Researcher: The surface our nanobody covers is a mostly helical face of a LexA family protein from Vagococcus, together with the neighbouring loops.

The target sequence is MNKANSEPTDKMVNVLEVISNFIDDEGYPPSIRDLCDLCFLKSTSAVHQYLDRLESRELIIRIPKVSRGLTITEKGKDILKQKNLASAENTN

The starting nanobody is EVKLVESGGGLVQPGGSLRLSCAASGSTFRPPITGWYRQTPGKQRDLVADISILGTTNYGDSVKGRFTISRDNTKNTVYLQMNSLKPEDTAVYYCYGKRSRDSEYWGQGTQVTVSS

Co-folded model of the target and the binder:
Amino acid sequence: MNKANSEPTDKMVNVLEVISNFIDDEGYPPSIRDLCDLCFLKSTSAVHQYLDRLESRELIIRIPKVSRGLTITEKGKDILKQKNLASAENTN
Amino acid sequence: EVKLVESGGGLVQPGGSLRLSCAASGSTFRPPITGWYRQTPGKQRDLVADISILGTTNYGDSVKGRFTISRDNTKNTVYLQMNSLKPEDTAVYYCYGKRSRDSEYWGQGTQVTVSS
């Protein structure tokens, strides 16, 4: 198995999926407030912690000082693809 | 097109239990928020319970301690365990999912009737 710093937690992957679904549905990235609302997070600080962890693993890129300035990287898309494949196998 | 399908409704005596299930069909849809509302004739839908993809739950005041919501993200299914049922719990129960700010999905509803 790989080292802990190379794999995101299930909760991190869940937040990444929320971001991806939001972009697919709305055509633009979610704000910090959108993520608070959609994940039932109590503070913008909690959202920033998730985004920091995702960014440190290169799953997203953030644009400083830009509202909704985030994108999912190809590595981030690969993680979500692997999660969906694993979920399909588990339901069989 | 995503379709939400409720099951588990029915007629039960006061004090009894039911377990509602809701499954999404037609996609690998895993909404960040999913849950249950209920409606009696002539009233607006009221929140029963919802749960986020991170597992955080909210309950309506009248069902706290009696109802439990859970979700299985691998099966894309949400459950509502309803214990200690009362006549005032009689309603149509609707499953819903919220994928984004402007994207909500609702089921057709399942009737729960609590009567002796």

How do they fit together?

Modeller: The binder's CDR1 and CDR2 loops lie on a largely hydrophobic patch that includes target Val18, Leu38 and Phe40, while CDR3 meets the acidic Asp25, Glu26 and Asp34. Numbering is sequential along each chain, with no antibody scheme. The structures are models, and every verdict on binding is computed from them rather than measured. Each design is built on the best so far, the incumbent, and compared with it.

Researcher: What does Pro32Trp in CDR1 do?

Modeller: It is predicted to bind far worse. The proline rests against target Val18 and Leu38, and with tryptophan the model cannot place the binder reliably. The large indole probably has too little room there.

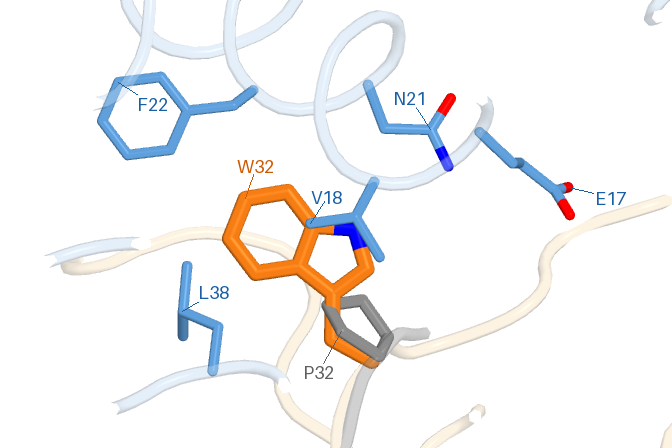
Pro32Trp near target Val18 and Leu38, with the old side chain gray, the new one orange and target residues blue. In every panel, a dashed line is a polar contact in that particular model; a bond that most other predictions lack is treated as absent in the text.

Researcher: What about Asp50Ile/Ile53Tyr/Arg99Ile, across CDR2 and CDR3?

Modeller: That design is much less likely to bind, by the model. In the incumbent, Asp50 lies against target Phe40, Ile53 touches Asn14 and hydrogen-bonds to it through the backbone, and Arg99 forms a salt bridge with Asp25. No dependable arrangement emerges afterwards. Isoleucine cannot supply that salt bridge, but any of the replacements could be responsible.

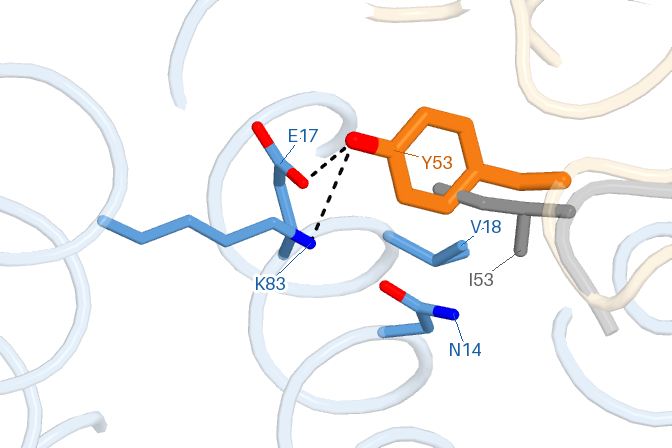
Ile53Tyr beside target Asn14, Glu17 and Val18.

Researcher: And Ile33Trp/Asp50Met/Arg99Leu?

Modeller: It comes out far behind in the prediction, again with no trustworthy structure. Ile33, in CDR1, normally sits against target Leu38 and Phe40, where tryptophan may be too bulky. This design also gives up the charges of Asp50 and Arg99, so the causes cannot be separated. The starting design remains the incumbent.

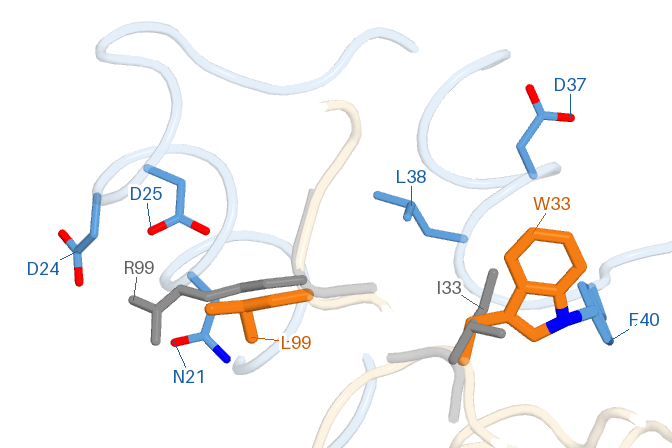
Arg99Leu and Ile33Trp with target Asn21, Asp25, Leu38 and Phe40.

Researcher: How does Asp102Glu in CDR3 fare?

Modeller: Predicted binding is about the same, and the replacement is not kept. Both residues touch target Glu26 and hydrogen-bond to it through the backbone. Glutamate no longer holds its negative charge so close to Glu26, but that relief brings no evident benefit.

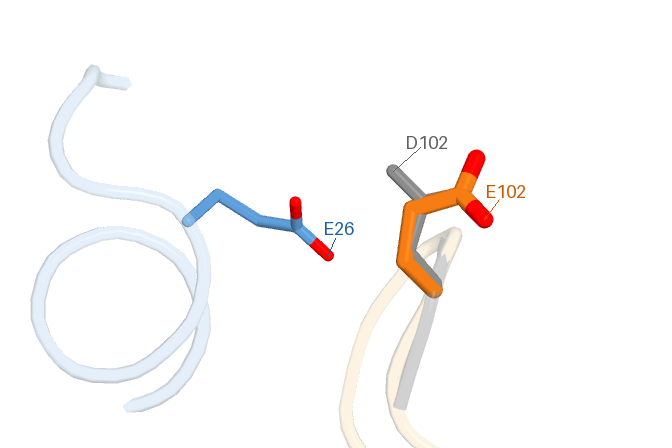
Asp102Glu next to target Glu26.

Researcher: What comes of Phe29Leu/Arg30Asn/Thr56Ile, in CDR1 and CDR2?

Modeller: It is predicted to bind better and becomes the incumbent. Leu29 settles against target Glu17, whereas the phenylalanine had no lasting contact. Asn30 gives up arginine's salt bridge with Glu17, but also removes a positive charge near target Lys83. Ile56 touches Phe40 as threonine did, offering the ring a more hydrophobic partner. Elsewhere, binder Ser103 gains a hydrogen bond to Asp25, and Pro32 loses Leu38. No one replacement can take the credit, though the salt bridge seems dispensable in this combination.

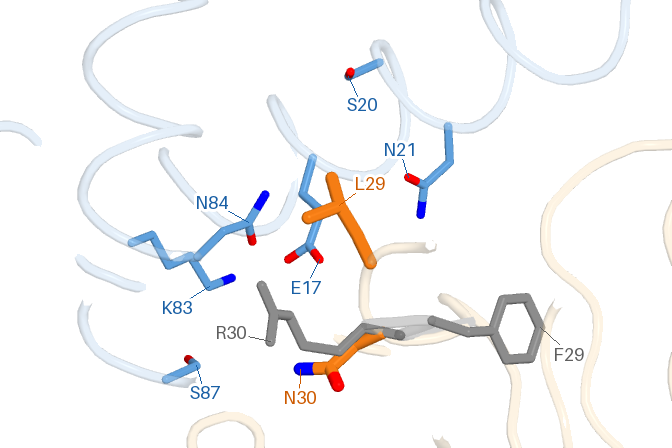
Arg30Asn and Phe29Leu near target Glu17, Asn21, Lys83 and Asn84.

Researcher: What does the model make of Thr34Met/Asp102Thr?

Modeller: The pair is predicted to stabilize the complex, and both are carried forward. Thr102 keeps the backbone hydrogen bond to target Glu26 and adds another, with no opposing negative charge. Binder Pro32 regains Leu38, and Arg101 now leans on Phe22. A neutral donor plausibly suits Glu26 better than either acid. Still, Met34 in CDR1 could contribute indirectly, although neither it nor the old threonine holds a contact with the target.

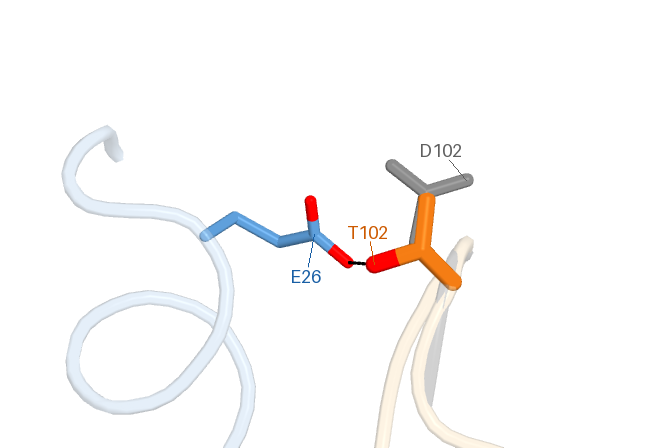
Asp102Thr beside target Glu26.

Researcher: Does Asn58Lys in CDR2 change anything?

Modeller: It comes out level in the prediction, so Asn58 stays. The asparagine only grazes target Phe40, while the longer lysine lies against it. That extra contact apparently adds little.

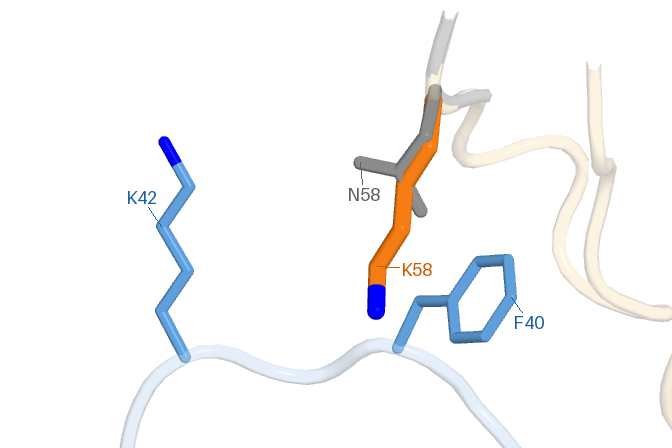
Asn58Lys with target Phe40 and Lys42.

Researcher: And Ser52Gly/Tyr105Ser, in CDR2 and CDR3?

Modeller: They are expected to hurt. Ser52 hydrogen-bonds to the backbone of target Cys39 and nestles against Cys39 and Phe40. Glycine has no hydroxyl to offer and only brushes Phe40. Tyr105's faint contact with Asp25 goes too, as does Arg101's with Phe22. Losing Ser52 looks the likelier cause, but the tyrosine may matter as well.

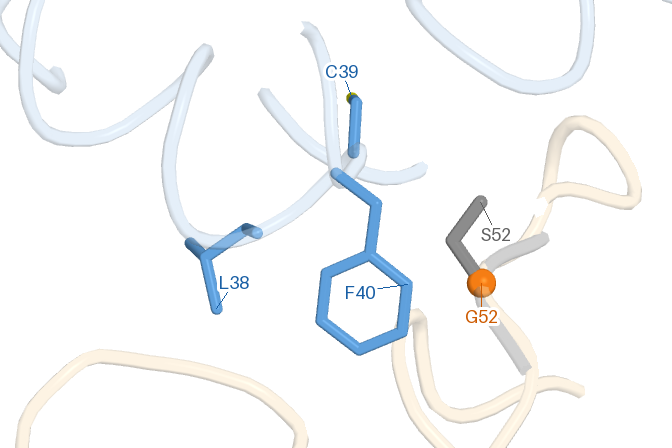
Ser52Gly by target Leu38, Cys39 and Phe40.

Researcher: What happens with Ser103Val in CDR3?

Modeller: It is about as likely to bind as the incumbent, by the model, and is not adopted. Valine still touches target Asp25 but cannot form serine's hydrogen bond. Binder Ser100 picks up a bond to Asp25, which may compensate, and Leu29 loses a contact with target Asn84.

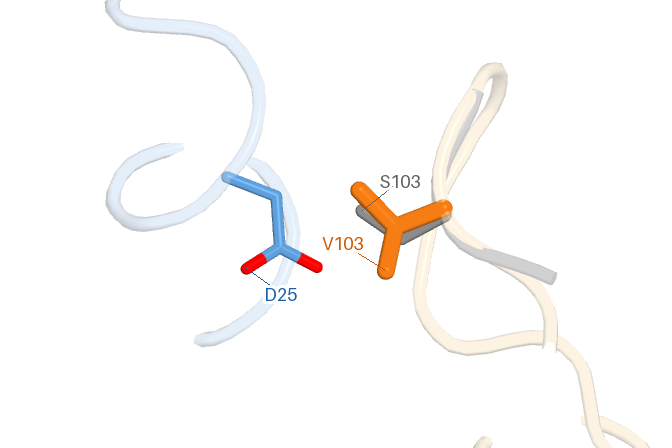
Ser103Val next to target Asp25.

Researcher: Where does Ile33Val/Ile51Leu/Leu54Gly land?

Modeller: Far behind in the prediction. Val33 retains target Leu38 and Phe40, and position 51 scarcely reaches Phe40 either way. The conspicuous change is in CDR2, where Leu54 fills a pocket lined by target Lys11, Val15, Cys39, Leu41 and Tyr50. Glycine loses all of those and merely skims Asn14. Binder Pro32 also slips off Leu38. The emptied pocket is the most plausible explanation, although this design does not isolate it.

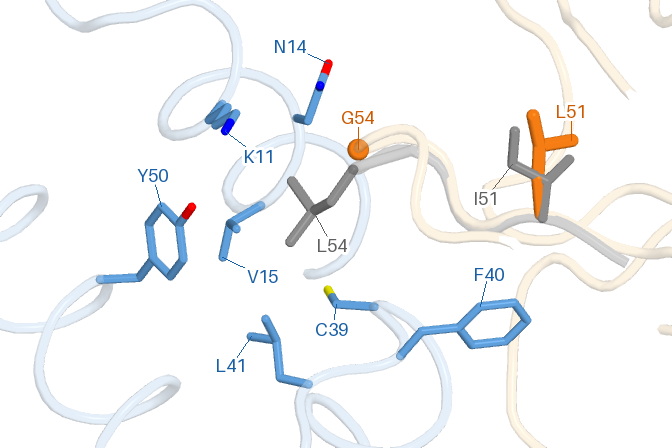
Leu54Gly and Ile51Leu with target Lys11, Val15, Cys39, Phe40, Leu41 and Tyr50.

Researcher: How about Ile53Ser/Arg101Tyr?

Modeller: That design is predicted to bind worse. Ser53 preserves the contact and backbone bond with target Asn14. Tyr101 keeps Phe22 and the backbone bond to Glu26, and trades arginine's hydrogen bond to Tyr28 for bonds to Asp34 and Asp37. It also removes a positive charge near target Arg68. Binder Ser100 gains a bond to Asp25, while Pro32 loses Leu38. These contacts do not clearly explain the decline. Arginine's charge may suit the acidic surroundings, or isoleucine's hydrophobic bulk may be missed.

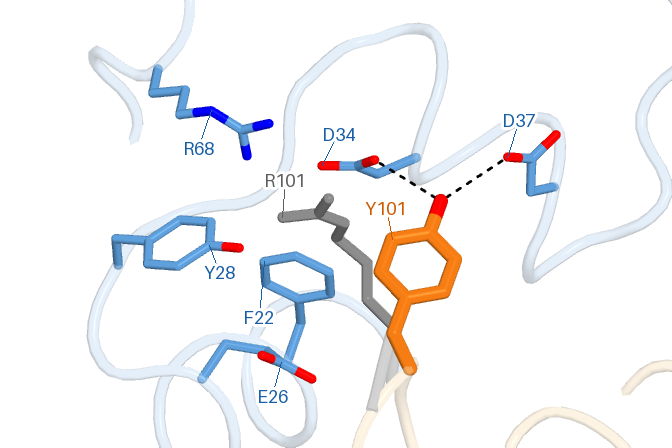
Arg101Tyr among target Phe22, Glu26, Tyr28, Asp34, Asp37 and Arg68.

Researcher: What is the effect of Thr28Val in CDR1?

Modeller: It is expected neither to help nor to hurt, so the threonine stays. Valine, similar in size but lacking a hydroxyl, turns a glancing contact with target Asn84 into a firmer one. This edge of the site seems to matter little.

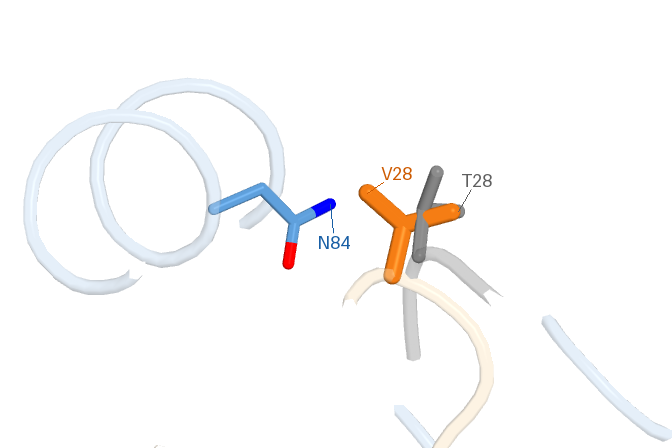
Thr28Val beside target Asn84.

Researcher: And Thr28Asn/Thr102Asn/Ser103Lys?

Modeller: The prediction is essentially unchanged, and the incumbent stands. Asn28 has no persistent contact. Asn102 reproduces threonine's hydrogen bonds to target Glu26, consistent with a neutral donor suiting that spot. Lys103 touches Asp25 but loses serine's hydrogen bond and forms no salt bridge, despite the opposite charges. Binder Ser100 again bonds to Asp25, and Arg101 comes away from Phe22.

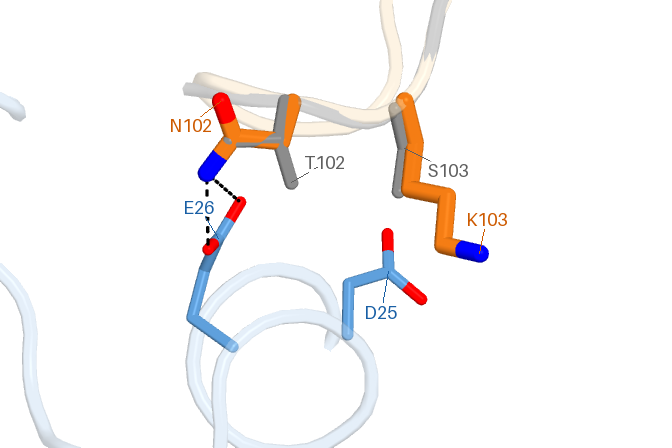
Thr102Asn and Ser103Lys with target Asp25 and Glu26.

Researcher: What does Pro32Ala do?

Modeller: It is more likely to bind, by the model, and becomes the incumbent. Alanine touches target Val18 and Leu38 just as proline did, and binder Leu29 loses Asn84, so the contacts do not account for the gain. Taken with the tryptophan result, it suggests a tight space that favors a small side chain. Removing proline's ring may also let the loop settle more comfortably.

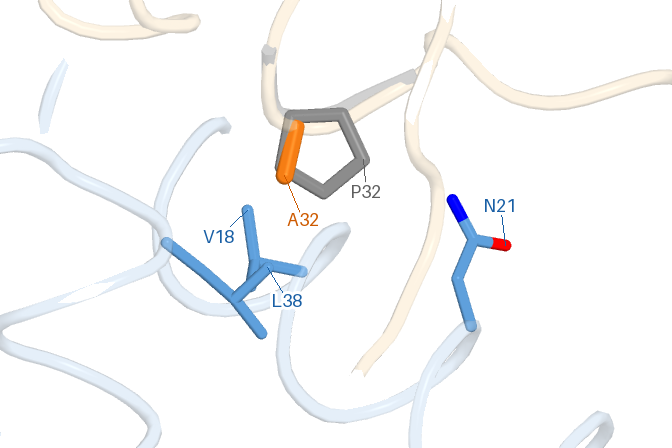
Pro32Ala near target Val18, Asn21 and Leu38.

Researcher: How does Asp50Asn/Ser100Leu compare?

Modeller: It is predicted to destabilize the complex greatly. Asn50 still lies against target Phe40. Leu100 touches Phe22, Asp25 and Glu26 as serine did, but cannot keep the hydrogen bond to Glu26. Other contacts loosen too: binder Ala32 leaves Val18, Lys98 leaves Leu38, and Arg101 loses its backbone bond to Glu26. Leucine's bulk may be prying the loop away. However, every design lacking Asp50 has fared far worse in the prediction, always alongside other replacements, so that acid could matter too.

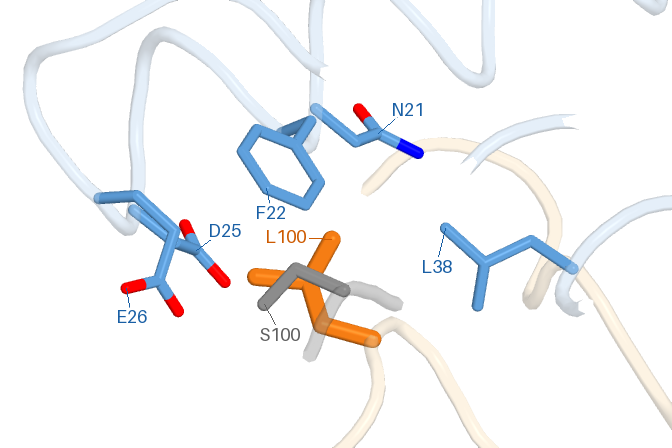
Ser100Leu among target Asn21, Phe22, Asp25, Glu26 and Leu38.

Researcher: What about Leu54Phe?

Modeller: It is predicted to bind worse. Phenylalanine keeps all of leucine's pocket partners, reaches target Asn14 and adds a backbone hydrogen bond to Lys11, while binder Ser100 loses its contact with Asp25. More contacts need not mean a better fit: the rigid ring may sit awkwardly in the pocket and shift the binder.

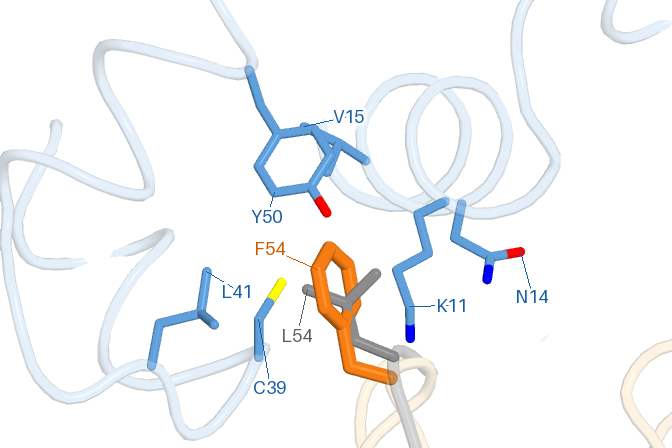
Leu54Phe with target Lys11, Asn14, Val15, Cys39, Leu41 and Tyr50.

Researcher: Which design is best overall?

Modeller: The one carrying Phe29Leu/Arg30Asn/Pro32Ala/Thr34Met/Thr56Ile/Asp102Thr. It is predicted to bind far better than the start, and its modelled interface is confident. In this structure, Asn30 makes backbone hydrogen bonds to target Glu17 and Asn21, and framework Thr74 makes one to Ser87.

Its sequence is EVKLVESGGGLVQPGGSLRLSCAASGSTLNPAIMGWYRQTPGKQRDLVADISILGITNYGDSVKGRFTISRDNTKNTVYLQMNSLKPEDTAVYYCYGKRSRTSEYWGQGTQVTVSS

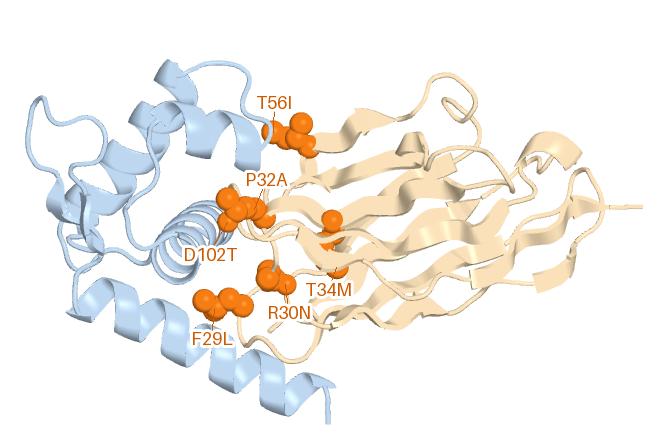
The whole final complex, with the target pale blue, the binder pale orange and side chains that differ from the start as orange spheres.

Researcher: So what does this target want from a binder?

Modeller: On the hydrophobic patch, the predictions favor side chains of fitting size. The clearest cases are alanine at binder position 32, against target Val18 and Leu38, and leucine at 54, in the pocket by Val15, Leu41 and Tyr50. Around target Phe40, the best design has isoleucines at 33 and 56, Asp50, and Ser52 bonding to the Cys39 backbone.

On the acidic patch, they favor positive charges and neutral hydrogen-bond donors: binder Arg99 for target Asp25, Arg101 for Tyr28 and Asp34, and Ser100 with threonine or asparagine at 102 for Glu26. That evidence is less direct, since it comes mostly from combined replacements. Binder positions 28, 58 and 103 appear tolerant.

The predictions argue against tryptophan at 32 and phenylalanine at 54. More tentatively, they discourage glycine at 52 or 54, hydrophobic replacements at 99 or 100, and giving up Asp50.